# Designing a Nanobody Against a Crp/Fnr Regulator, One Swap at a Time

The target is a Crp/Fnr family transcriptional regulator from Pseudomonadota, possibly one domain of the full protein. The family is best known for switching genes on and off in response to signals.

Target sequence: MPPSLQFFMTIGDQLRQCRWFCRCDPAVQQAIAADGRLATLARGQWVYGEGDMATGIVIVLDGMLRLEAAAGEKIVLVGIARAGDAFGQSRQIGGGPRIVTAIASRPSRVLTISDTMLDRIGHRLPALWKATSELVYGQLDASVHGLAQMLSLRPRGRIAARLLTFARDAEVPLSQSDLAELCGLSRKVVSAHLAALEQAGAIRRGYRTIRLRDMAQLSRLVGA

The binder is a nanobody, a single antibody domain that usually grips its target with three loops, CDR1 to CDR3. Residues are numbered sequentially along each chain as shown, not by an antibody scheme.

Starting design: QVQLQESGGGLVQAGGSLRLSCTYSGQTSGISLLGWFRQAPGKERETVATIRVSRGLTQYADAVKGRFTISRDNAKDTVYLEMNSLKPEDTAVYYCASQSSDPDGYPLQNWGQGTQVTVSS

A model of the two together, with the target as the first chain:
């Protein structure tokens, strides 16, 4: 019995949640699944730290990670990655050291593909480099768009933009403190705006999560 | 591989102070993060304080901010946790941890065995 059949309910199913992975050529998919390295992380454990010279791609199979960047004397939350997300960079395509710290915010499982492994796969399957470039461009697009939103929108609009960006099935797995970090606002300011959005029927607050109830209201705050 | 050894735990009365030390050794040149974590009985392990090696930037859990200080002595390969104004809820096993990469470029985390801190009322 092939080893891949043993994992079709676990790793194989988890990889199929990842759009980036699923868009790879089948040979590339098979190589990543075969040659990637699994890591299991408890809450608070690091995947990698800023300044690490070893880079590569990470796919989140289960759980959730915080992505934090240093800016001057501060460390700020710049994103999350959860089951089905792929992220990272590689020196094999011209990148430098890690620029963010990736930390498990709950028990998590990840598949990592090191620079050495990317080089090995890409040597025999050049389509890997197109796939890796598309991942990096997607992260660039999201970062520039997010930056423009944080520079141009008023506080309630920033909150709406982050809610829309991180929603999956109308659920946003962010605490009010997380959202405050992502928006560059105080927790007090975020709490007040969330209360107003809830009163207006746009959202419902839960424990460390926010459910979106009216996407159109939120979209108007971003697009108005 | 990195080896980590904690020391300085013990029993202290509420309002008191303790200093924890963690000496790290082995393949230490690639460490990017050092930190203190704690686990109280019946609770999940939680982050207490971290220090980023490249720039010395620190972060603290809300519960300890203003009372605890993480610092690093490069000459002694030691990271410290200075704990002031201790409360009974600070009672836990405290662990030191490091983040680096193995020779194949994969993430590598190492943990100490822990040191008990008990804060009496």
């Amino acid at each position: 019995m092939p080893p891949s059949l043993q994992f079709f309910m676990t790793i194989g199913d988890q990889l199929r949640q990842c759009r980036w992975f699923c868009r790879c050529d089948p040979a590339v998919q098979q190589a990543i699944a075969a040659d990637g390295r699994l890591a299991t992380l408890a809450r608070g454990q690091w995947v990698y730290g800023e300044g690490d010279m070893a880079t590569g791609i990470v796919i989140v199979l289960d759980g959730m990670l915080r992505l934090e960047a240093a800016a001057g004397e501060k460390i700020v939350l710049v994103g999350i990655a959860r089951a089905g997300d792929a992220f990272g960079q590689s020196r094999q395509i011209g990148g430098g050291p890690r620029i963010v710290t990736a930390i498990a915010s709950r028990p998590s499982r990840v598949l990592t593909i090191s620079d050495t492994m990317l080089d090995r796969i890409g040597h025999r399957l050049p389509a890997l480099w197109k796939a890796t470039s598309e991942l990096v461009y997607g992260q660039l697009d999201a970062s520039v768009h997010g930056l423009a939103q944080m520079l141009s929108l008023r506080p309630r609009g920033r909150i709406a933009a982050r809610l829309l960006t991180f929603a999956r099935d109308a659920e946003v797995p962010l605490s009010q403190s997380d959202l405050a970090e992502l928006c560059g606002l105080s927790r007090k300011v975020v709490s007040a705006h969330l209360a107003a959005l809830e009163q207006a029927g746009a959202i419902r607050r839960g424990y460390r999560t926010i459910r979106l109830r009216d996407m159109a209201q939120l979209s108007r705050l971003v697009g108005a | 591989q990195v080896q980590l050894q904690e020391s300085g735990g013990g029993l202290v009365q509420a309002g008191g102070s303790l200093r924890l030390s963690c000496t790290y050794s082995g393949q230490t040149s690639g460490i990017s993060l050092l930190g203190w974590f704690r686990q109280a009985p019946g609770k999940e392990r939680e982050t207490v304080a971290t220090i980023r090696v490249s720039r010395g930037l620190t972060q603290y859990a809300d519960a300890v901010k203003g009372r605890f200080t993480i610092s690093r002595d490069n000459a002694k390969d030691t990271v410290y946790l200075e704990m002031n104004s201790l409360k009974p809820e600070d009672t836990a096993v405290y662990y030191c941890a490091s983040q680096s990469s193995d020779p194949d470029g994969y993430p590598l985390q190492n943990w100490g065995q822990g040191t008990q801190v008990t804060v009496s009322s």

All structures and outcomes here are computed, not measured, so real binding could turn out differently.

In the starting model, the binder's CDR1 and CDR3 meet around the target's Trp46. CDR2 runs along a strip with acidic Glu50 and Glu68 beside greasy Ile75. Elsewhere in CDR3, Asp102 and Asp104 form salt bridges with the target's Arg37, and Tyr106 lies against Arg37, Thr112, Ile113 and Ser114. Each design below changes the incumbent, meaning the best design so far.

## Design 1: Ser32Arg, Arg52Phe and Gln99Met

What happens when all three loops change at once? In CDR1, Ser32 hydrogen-bonds to the target's Asp52. In CDR2, Arg52 forms salt bridges with Glu50 and Glu68, and in CDR3, Gln99 packs against Trp46 and Tyr48 while hydrogen-bonding to the backbone of Val47.

The combination is strongly disfavored by the calculation, and the incumbent stays. Phe52 keeps only greasy contact with Ile75 and Thr101, and Met99 loses the hydrogen bond. Phe52's inability to answer the acidic residues may contribute, but the three swaps cannot be separated.

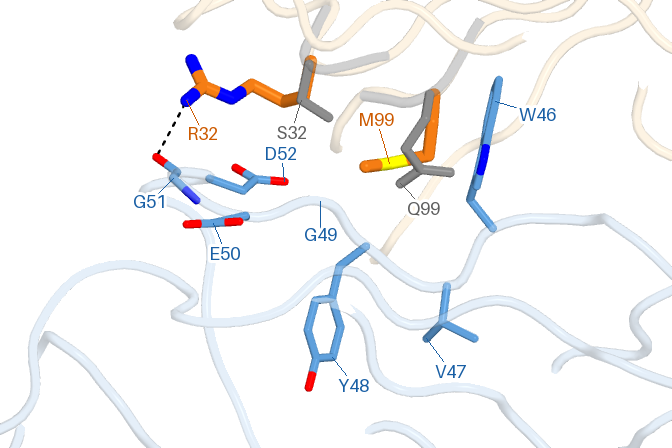
Ser32Arg and Gln99Met near target residues Trp46, Tyr48, Gly51 and Asp52, with old side chains gray, new ones orange and the target blue. Here and below, any dashes link polar atoms that lie close in one sampled model; the discussion ignores those that don't recur across predictions.

## Design 2: Asp102Pro

Can CDR3 do without the acid at position 102? Asp102 forms a salt bridge with the target's Arg37; proline has no charge.

The calculation strongly disfavors this swap, so Asp102 remains. Pro102 only grazes the target's Ala54, and although neighboring Ser101 picks up a hydrogen bond to Asp52, Gln99 loses its packing on Tyr48. The missing negative charge opposite Arg37 is a plausible reason.

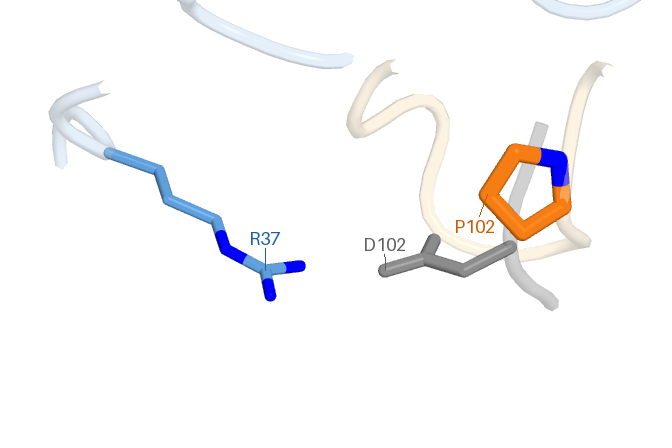
Asp102Pro, shown with the target's Arg37.

## Design 3: Gln59Leu, Ala97Val and Tyr106Ala

How do a greasier CDR2 and a reshaped CDR3 fare together? Gln59 hydrogen-bonds to the target's Glu68 and packs on Ile75. Ala97 sits close to Trp46 with little contact, while Tyr106 covers Arg37, Thr112, Ile113 and Ser114.

Together, these swaps are strongly disfavored, and none is carried forward. The model places none of the three new residues reliably against the target. Cutting Tyr106 down to alanine removes a broad aromatic surface, which may hurt, but the blame could lie with any of the three.

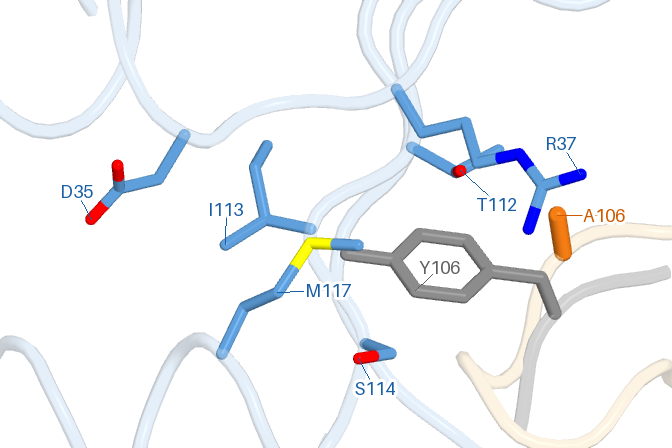
Tyr106Ala, shown with target residues Arg37, Thr112, Ile113 and Ser114.

## Design 4: Arg55Ser

Does the long arginine at position 55 of CDR2 earn its place? Its side chain hydrogen-bonds to the backbone of the target's Gly72, and serine is far shorter.

The calculation neither favors nor disfavors the change, so the incumbent keeps Arg55. Ser55 loses that hydrogen bond and merely brushes Ala70, while Leu33 gains contact with Thr101. Arg55's single bond to Gly72 seems to be worth little here.

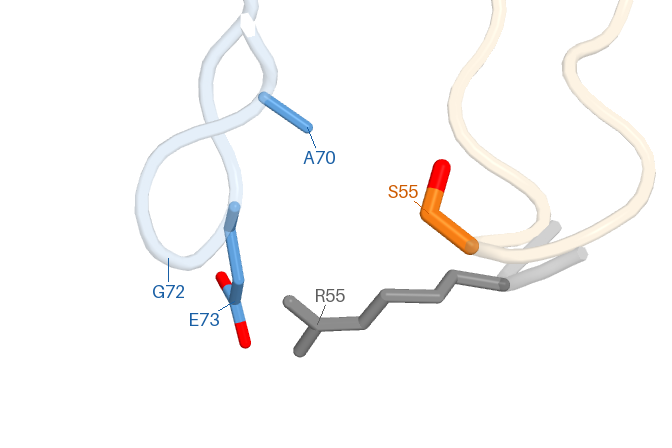
Arg55Ser, shown with target residues Ala70, Gly72 and Glu73.

## Design 5: Arg52Glu

What if the charge at position 52 of CDR2 is reversed? Arg52 bridges the target's Glu50 and Glu68, hydrogen-bonds to Thr101 and packs on Ile75.

Reversing it is strongly disfavored by the calculation, and Arg52 stays in the incumbent. Glu52 has no dependable position in the model. Like charges repel, so an acid facing two acids is the probable problem.

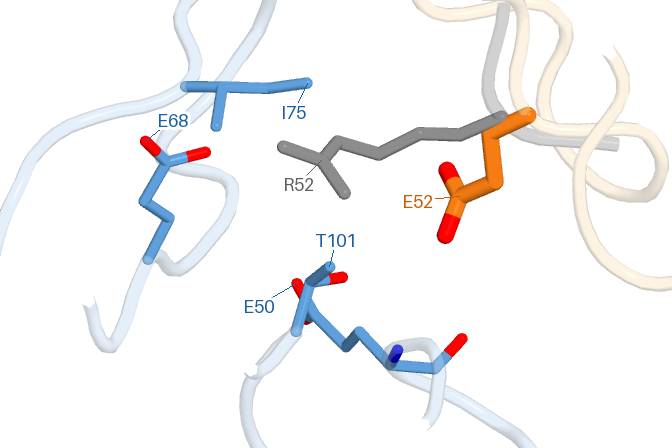
Arg52Glu, shown with target residues Glu50, Glu68, Ile75 and Thr101.

## Design 6: Leu33Phe

Would an aromatic ring at position 33 of CDR1 suit the target's Trp46? Leu33 packs against both Trp46 and Gly49.

This one is disfavored, though less severely than the charge reversal, and Leu33 is retained. Phe33 still meets Trp46 but not Gly49. Nearby, Ser32 loses its hydrogen bond to Asp52, and Phe37 and Thr50 no longer pack on Trp46. The bulkier, stiffer ring probably fits less comfortably among these neighbors.

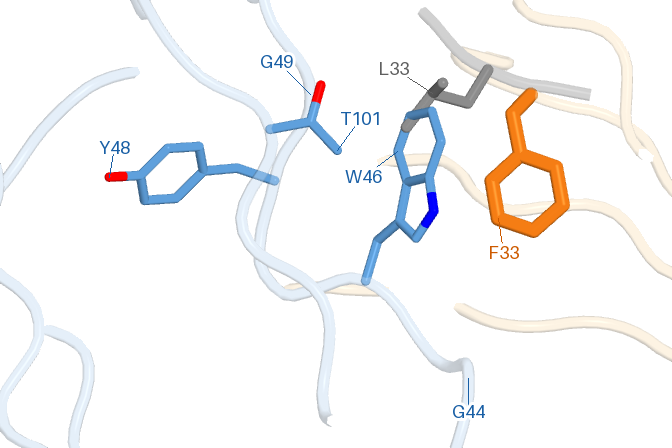
Leu33Phe, shown with target residues Gly44, Trp46, Gly49 and Thr101.

## Design 7: Tyr106Trp

Can a larger aromatic ring do the job of Tyr106 in CDR3? The tyrosine rests on the target's Arg37, Thr112, Ile113 and Ser114.

The calculation disfavors tryptophan here, leaving the incumbent unchanged. Trp106 keeps Thr112, Ile113 and Ser114 and adds Gly56 and Val58, but it leaves Arg37, and the salt bridges from Asp102 and Asp104 to Arg37 disappear too. The extra bulk may disturb this charged cluster.

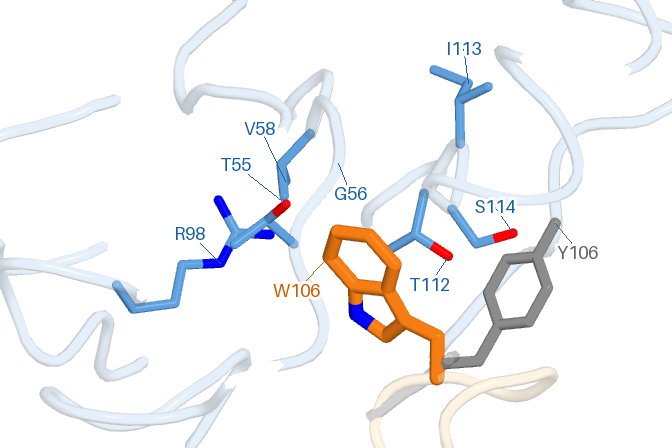
Tyr106Trp, shown with target residues Gly56, Val58, Thr112, Ile113 and Ser114.

## Design 8: Leu57Tyr

Is there room for a tyrosine at position 57 of CDR2? Leu57 packs against the target's Ile75 and Glu73.

Tyrosine is strongly disfavored, and Leu57 stays. The model finds no trustworthy placement for Tyr57, so the contacts offer little explanation; its greater size is one possible cause.

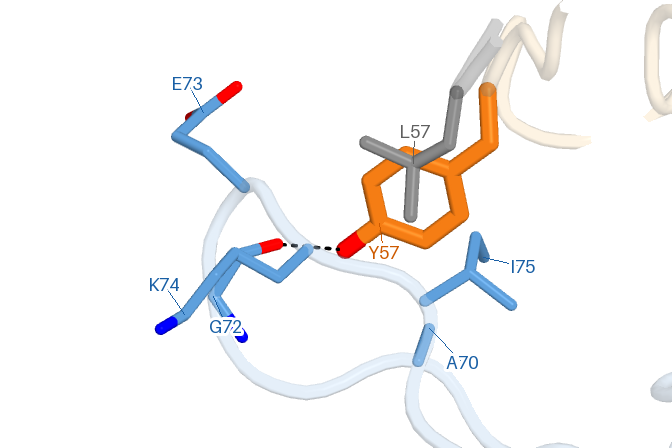
Leu57Tyr, shown with target residues Ala70, Glu73, Lys74 and Ile75.

## Design 9: Leu33Met, Arg52Tyr and Gln99Asn

What does a second three-loop combination do? Leu33 packs on Trp46 and Gly49, Arg52 bridges Glu50 and Glu68, and Gln99 reaches Trp46, Tyr48 and the backbone of Val47.

The set is favored by the calculation and becomes the new incumbent. Met33 adds Thr101 to its contacts. Tyr52 hydrogen-bonds to Glu68 while packing on Ile75 and Thr101, and Asn99 turns to Asp52. These gains come even though the salt bridges to Arg37 are lost. Tyr52 offers both a ring and a polar group, which may suit a strip that is part acidic and part greasy, but credit cannot be divided among the swaps.

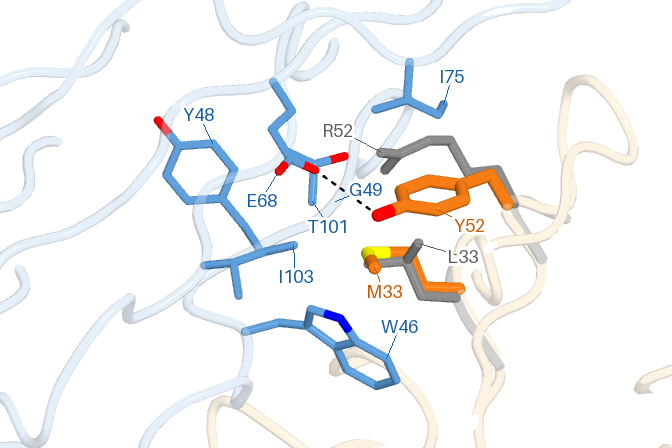
Leu33Met and Arg52Tyr, shown with target residues Trp46, Gly49, Glu68, Ile75 and Thr101.

## Design 10: Gly35Tyr

Can position 35 in CDR1 hold a large side chain? Gly35 lies near the target's Trp46 but scarcely contacts it.

The swap is strongly disfavored, so glycine remains. Tyr35 finds no lasting contact with the target, and Phe37 loses its packing on Gly44 and Trp46. New salt bridges, from Glu44 to the target's Arg43 and from Asp102 to Arg37, do not rescue the design. Tyrosine is probably too big for this spot.

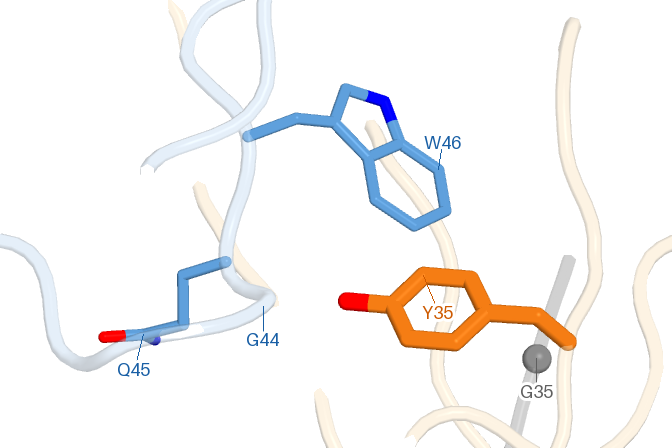
Gly35Tyr, shown with target residues Gly44, Gln45 and Trp46.

## Design 11: Asn99Gln

With Met33 and Tyr52 in place, how does glutamine compare with asparagine at position 99 of CDR3? Asn99 hydrogen-bonds to and packs on the target's Asp52.

Glutamine is favored by the calculation and joins the incumbent, restoring the starting residue. Gln99 again packs on Trp46 and Tyr48 and hydrogen-bonds to the backbone of Val47. Its longer side chain likely helps it combine packing with a polar contact.

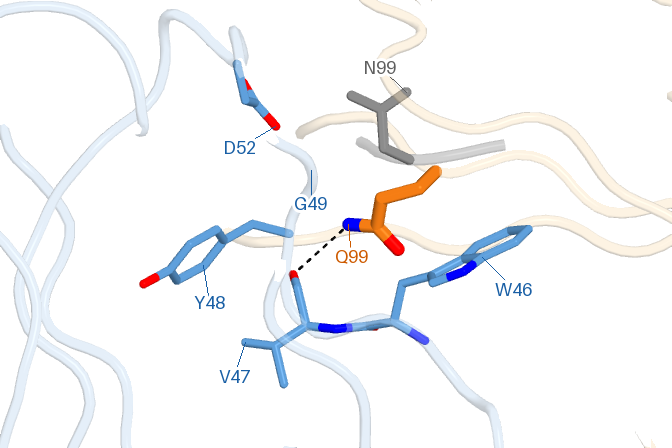
Asn99Gln, shown with target residues Trp46, Val47, Tyr48 and Asp52.

## Design 12: Ala97Trp

What if the small residue at position 97 of CDR3 becomes a large aromatic one? Ala97 packs against the target's Trp46.

The calculation strongly disfavors tryptophan, and Ala97 stays. Trp97 has no reliable pose, so there are no new contacts to interpret, but a side chain this large probably cannot fit where alanine does.

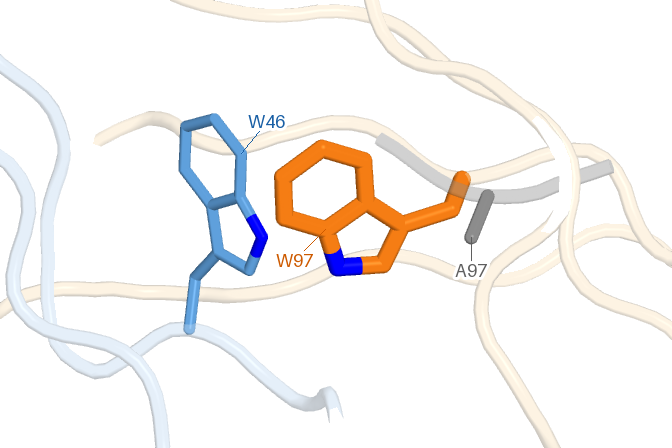
Ala97Trp, shown with the target's Trp46.

## Design 13: Gln109Met

Does position 109, late in CDR3, need a polar side chain? Gln109 hydrogen-bonds to the target's Gln45 and packs on Gln45 and Trp46.

Methionine is favored by the calculation, and Met109 enters the incumbent. It gives up the hydrogen bond but still packs on both residues. A greasy, flexible side chain is likely a good match for Trp46.

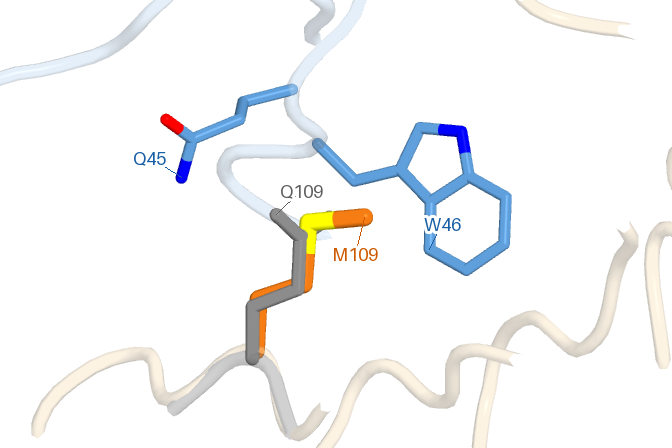
Gln109Met, shown with target residues Gln45 and Trp46.

## Design 14: Ser32Asp, Tyr52Ala and Tyr106Asn

How much does the interface rely on Ser32, Tyr52 and Tyr106? Ser32 contacts Gly49 and Asp52, Tyr52 meets Glu68, Ile75 and Thr101, and Tyr106 packs near Arg37 while hydrogen-bonding to the backbone of Asp35.

Changing all three is strongly disfavored, and the incumbent holds. None of the new residues is placed with confidence. Losing two aromatic rings is a reasonable suspect, but the individual effects remain unknown.

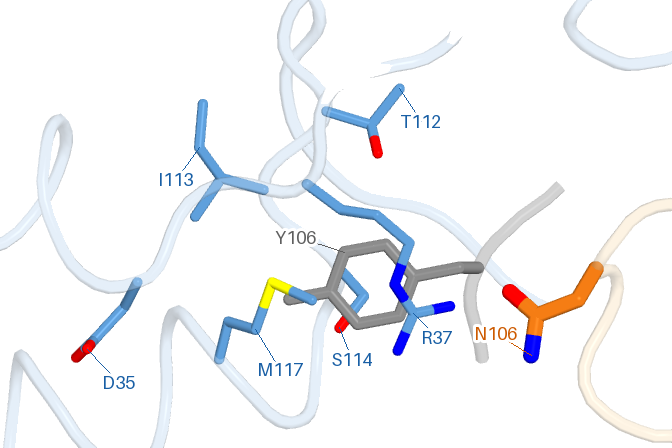
Tyr106Asn, shown with target residues Asp35, Arg37, Thr112, Ile113 and Ser114.

## Design 15: Tyr106Asp

Could a negative charge replace the ring at position 106 of CDR3? Tyr106 spreads over Arg37, Thr112, Ile113 and Ser114 and bonds to Asp35's backbone.

The calculation shows no clear preference, so Tyr106 stays. Asp106 gives up most of that surface but forms a salt bridge with Arg37. The opposite charges may roughly make up for the lost packing.

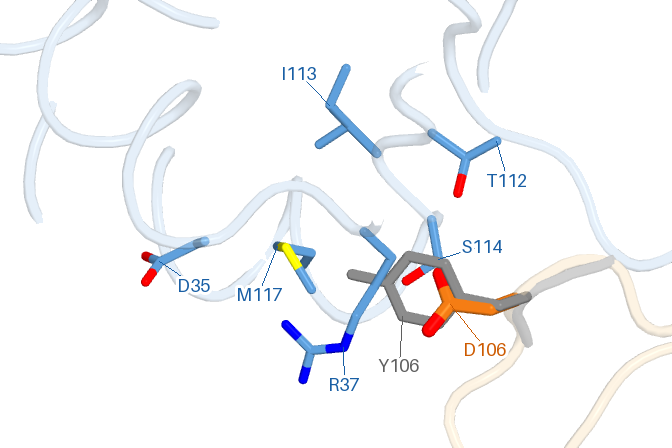
Tyr106Asp, shown with target residues Asp35, Arg37, Thr112, Ile113 and Ser114.

## Design 16: Ala97Leu

Is a moderately larger, greasy residue acceptable at position 97 of CDR3? Ala97 packs on the target's Trp46.

Leucine is strongly disfavored, and alanine is kept. Leu97 makes no steady contact with the target, and Ser32 loses contacts with Gly49 and Asp52. Size again looks like the likely obstacle.

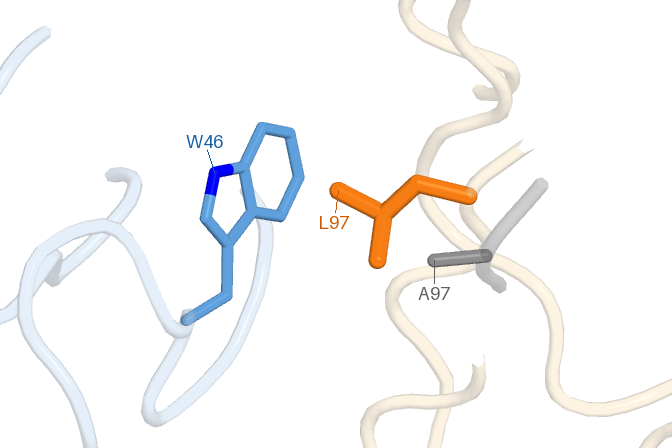
Ala97Leu, shown with the target's Trp46.

## Design 17: Ser32Tyr, Leu34Gly and Tyr52Val

Can CDR1 take on the aromatic ring while CDR2 gives one up? Ser32 touches Gly49 and Asp52, Leu34 barely reaches Trp46, and Tyr52 contacts Glu68, Ile75 and Thr101.

The trade is neither favored nor disfavored, and the incumbent stands. Tyr32 packs on Gly49, Gly51 and Asp52, whereas Val52 retains only Ile75. Gains and losses may offset each other, though the swaps are not tested separately.

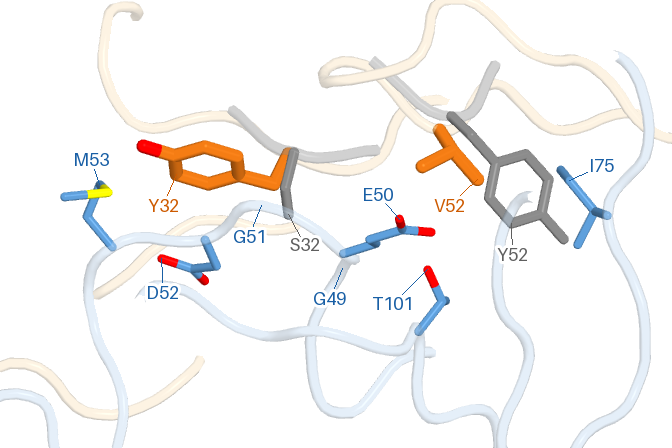
Ser32Tyr and Tyr52Val, shown with target residues Gly49, Gly51, Asp52, Ile75 and Thr101.

## The best design overall

The best design is the one that Gln109Met produced. It differs from the start by Leu33Met, Arg52Tyr and Gln109Met, and the calculation strongly favors it over the starting design.

Final design: QVQLQESGGGLVQAGGSLRLSCTYSGQTSGISMLGWFRQAPGKERETVATIYVSRGLTQYADAVKGRFTISRDNAKDTVYLEMNSLKPEDTAVYYCASQSSDPDGYPLMNWGQGTQVTVSS

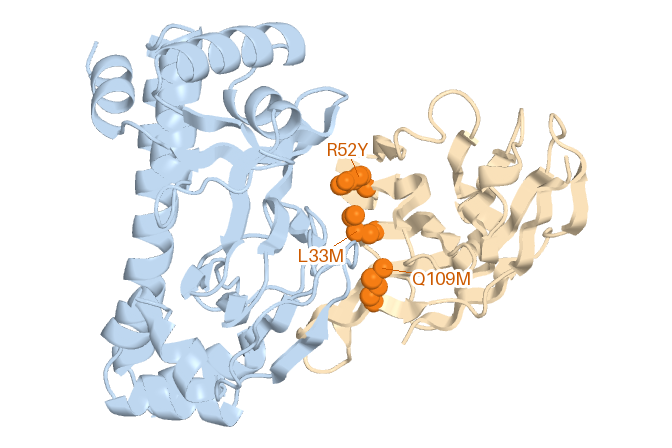
The whole final complex, with the target pale blue, the binder pale orange and the side chains that differ from the start as orange spheres.

## What this target wants from a binder

The predictions favor a compact, mostly greasy contact around the target's Trp46. Methionine at position 109 is favored on its own, while Met33 arrives in a favored combination and phenylalanine there is disfavored. Gln99 does better than asparagine, pairing packing with a hydrogen bond. Close by, positions 97 and 35 call for small residues: leucine and tryptophan fail at 97 in the calculation, as does tyrosine at 35.

Along the strip of Glu68, Ile75 and Thr101, Tyr52 belongs to the favored combination, and glutamate should be avoided. Phenylalanine and alanine appear only in disfavored combinations, and valine in a neutral one, so their own effects are uncertain. Leu57 is preferred to tyrosine, whereas Arg55 could be exchanged for serine at little predicted cost, at least in the starting design.

Around Arg37, the predictions support keeping Asp102 rather than proline. Position 106 accepts tyrosine or aspartate about equally, but tryptophan is disfavored. The broad lesson is to match grease with grease and charge with opposite charge, and to add bulk only where the model shows room.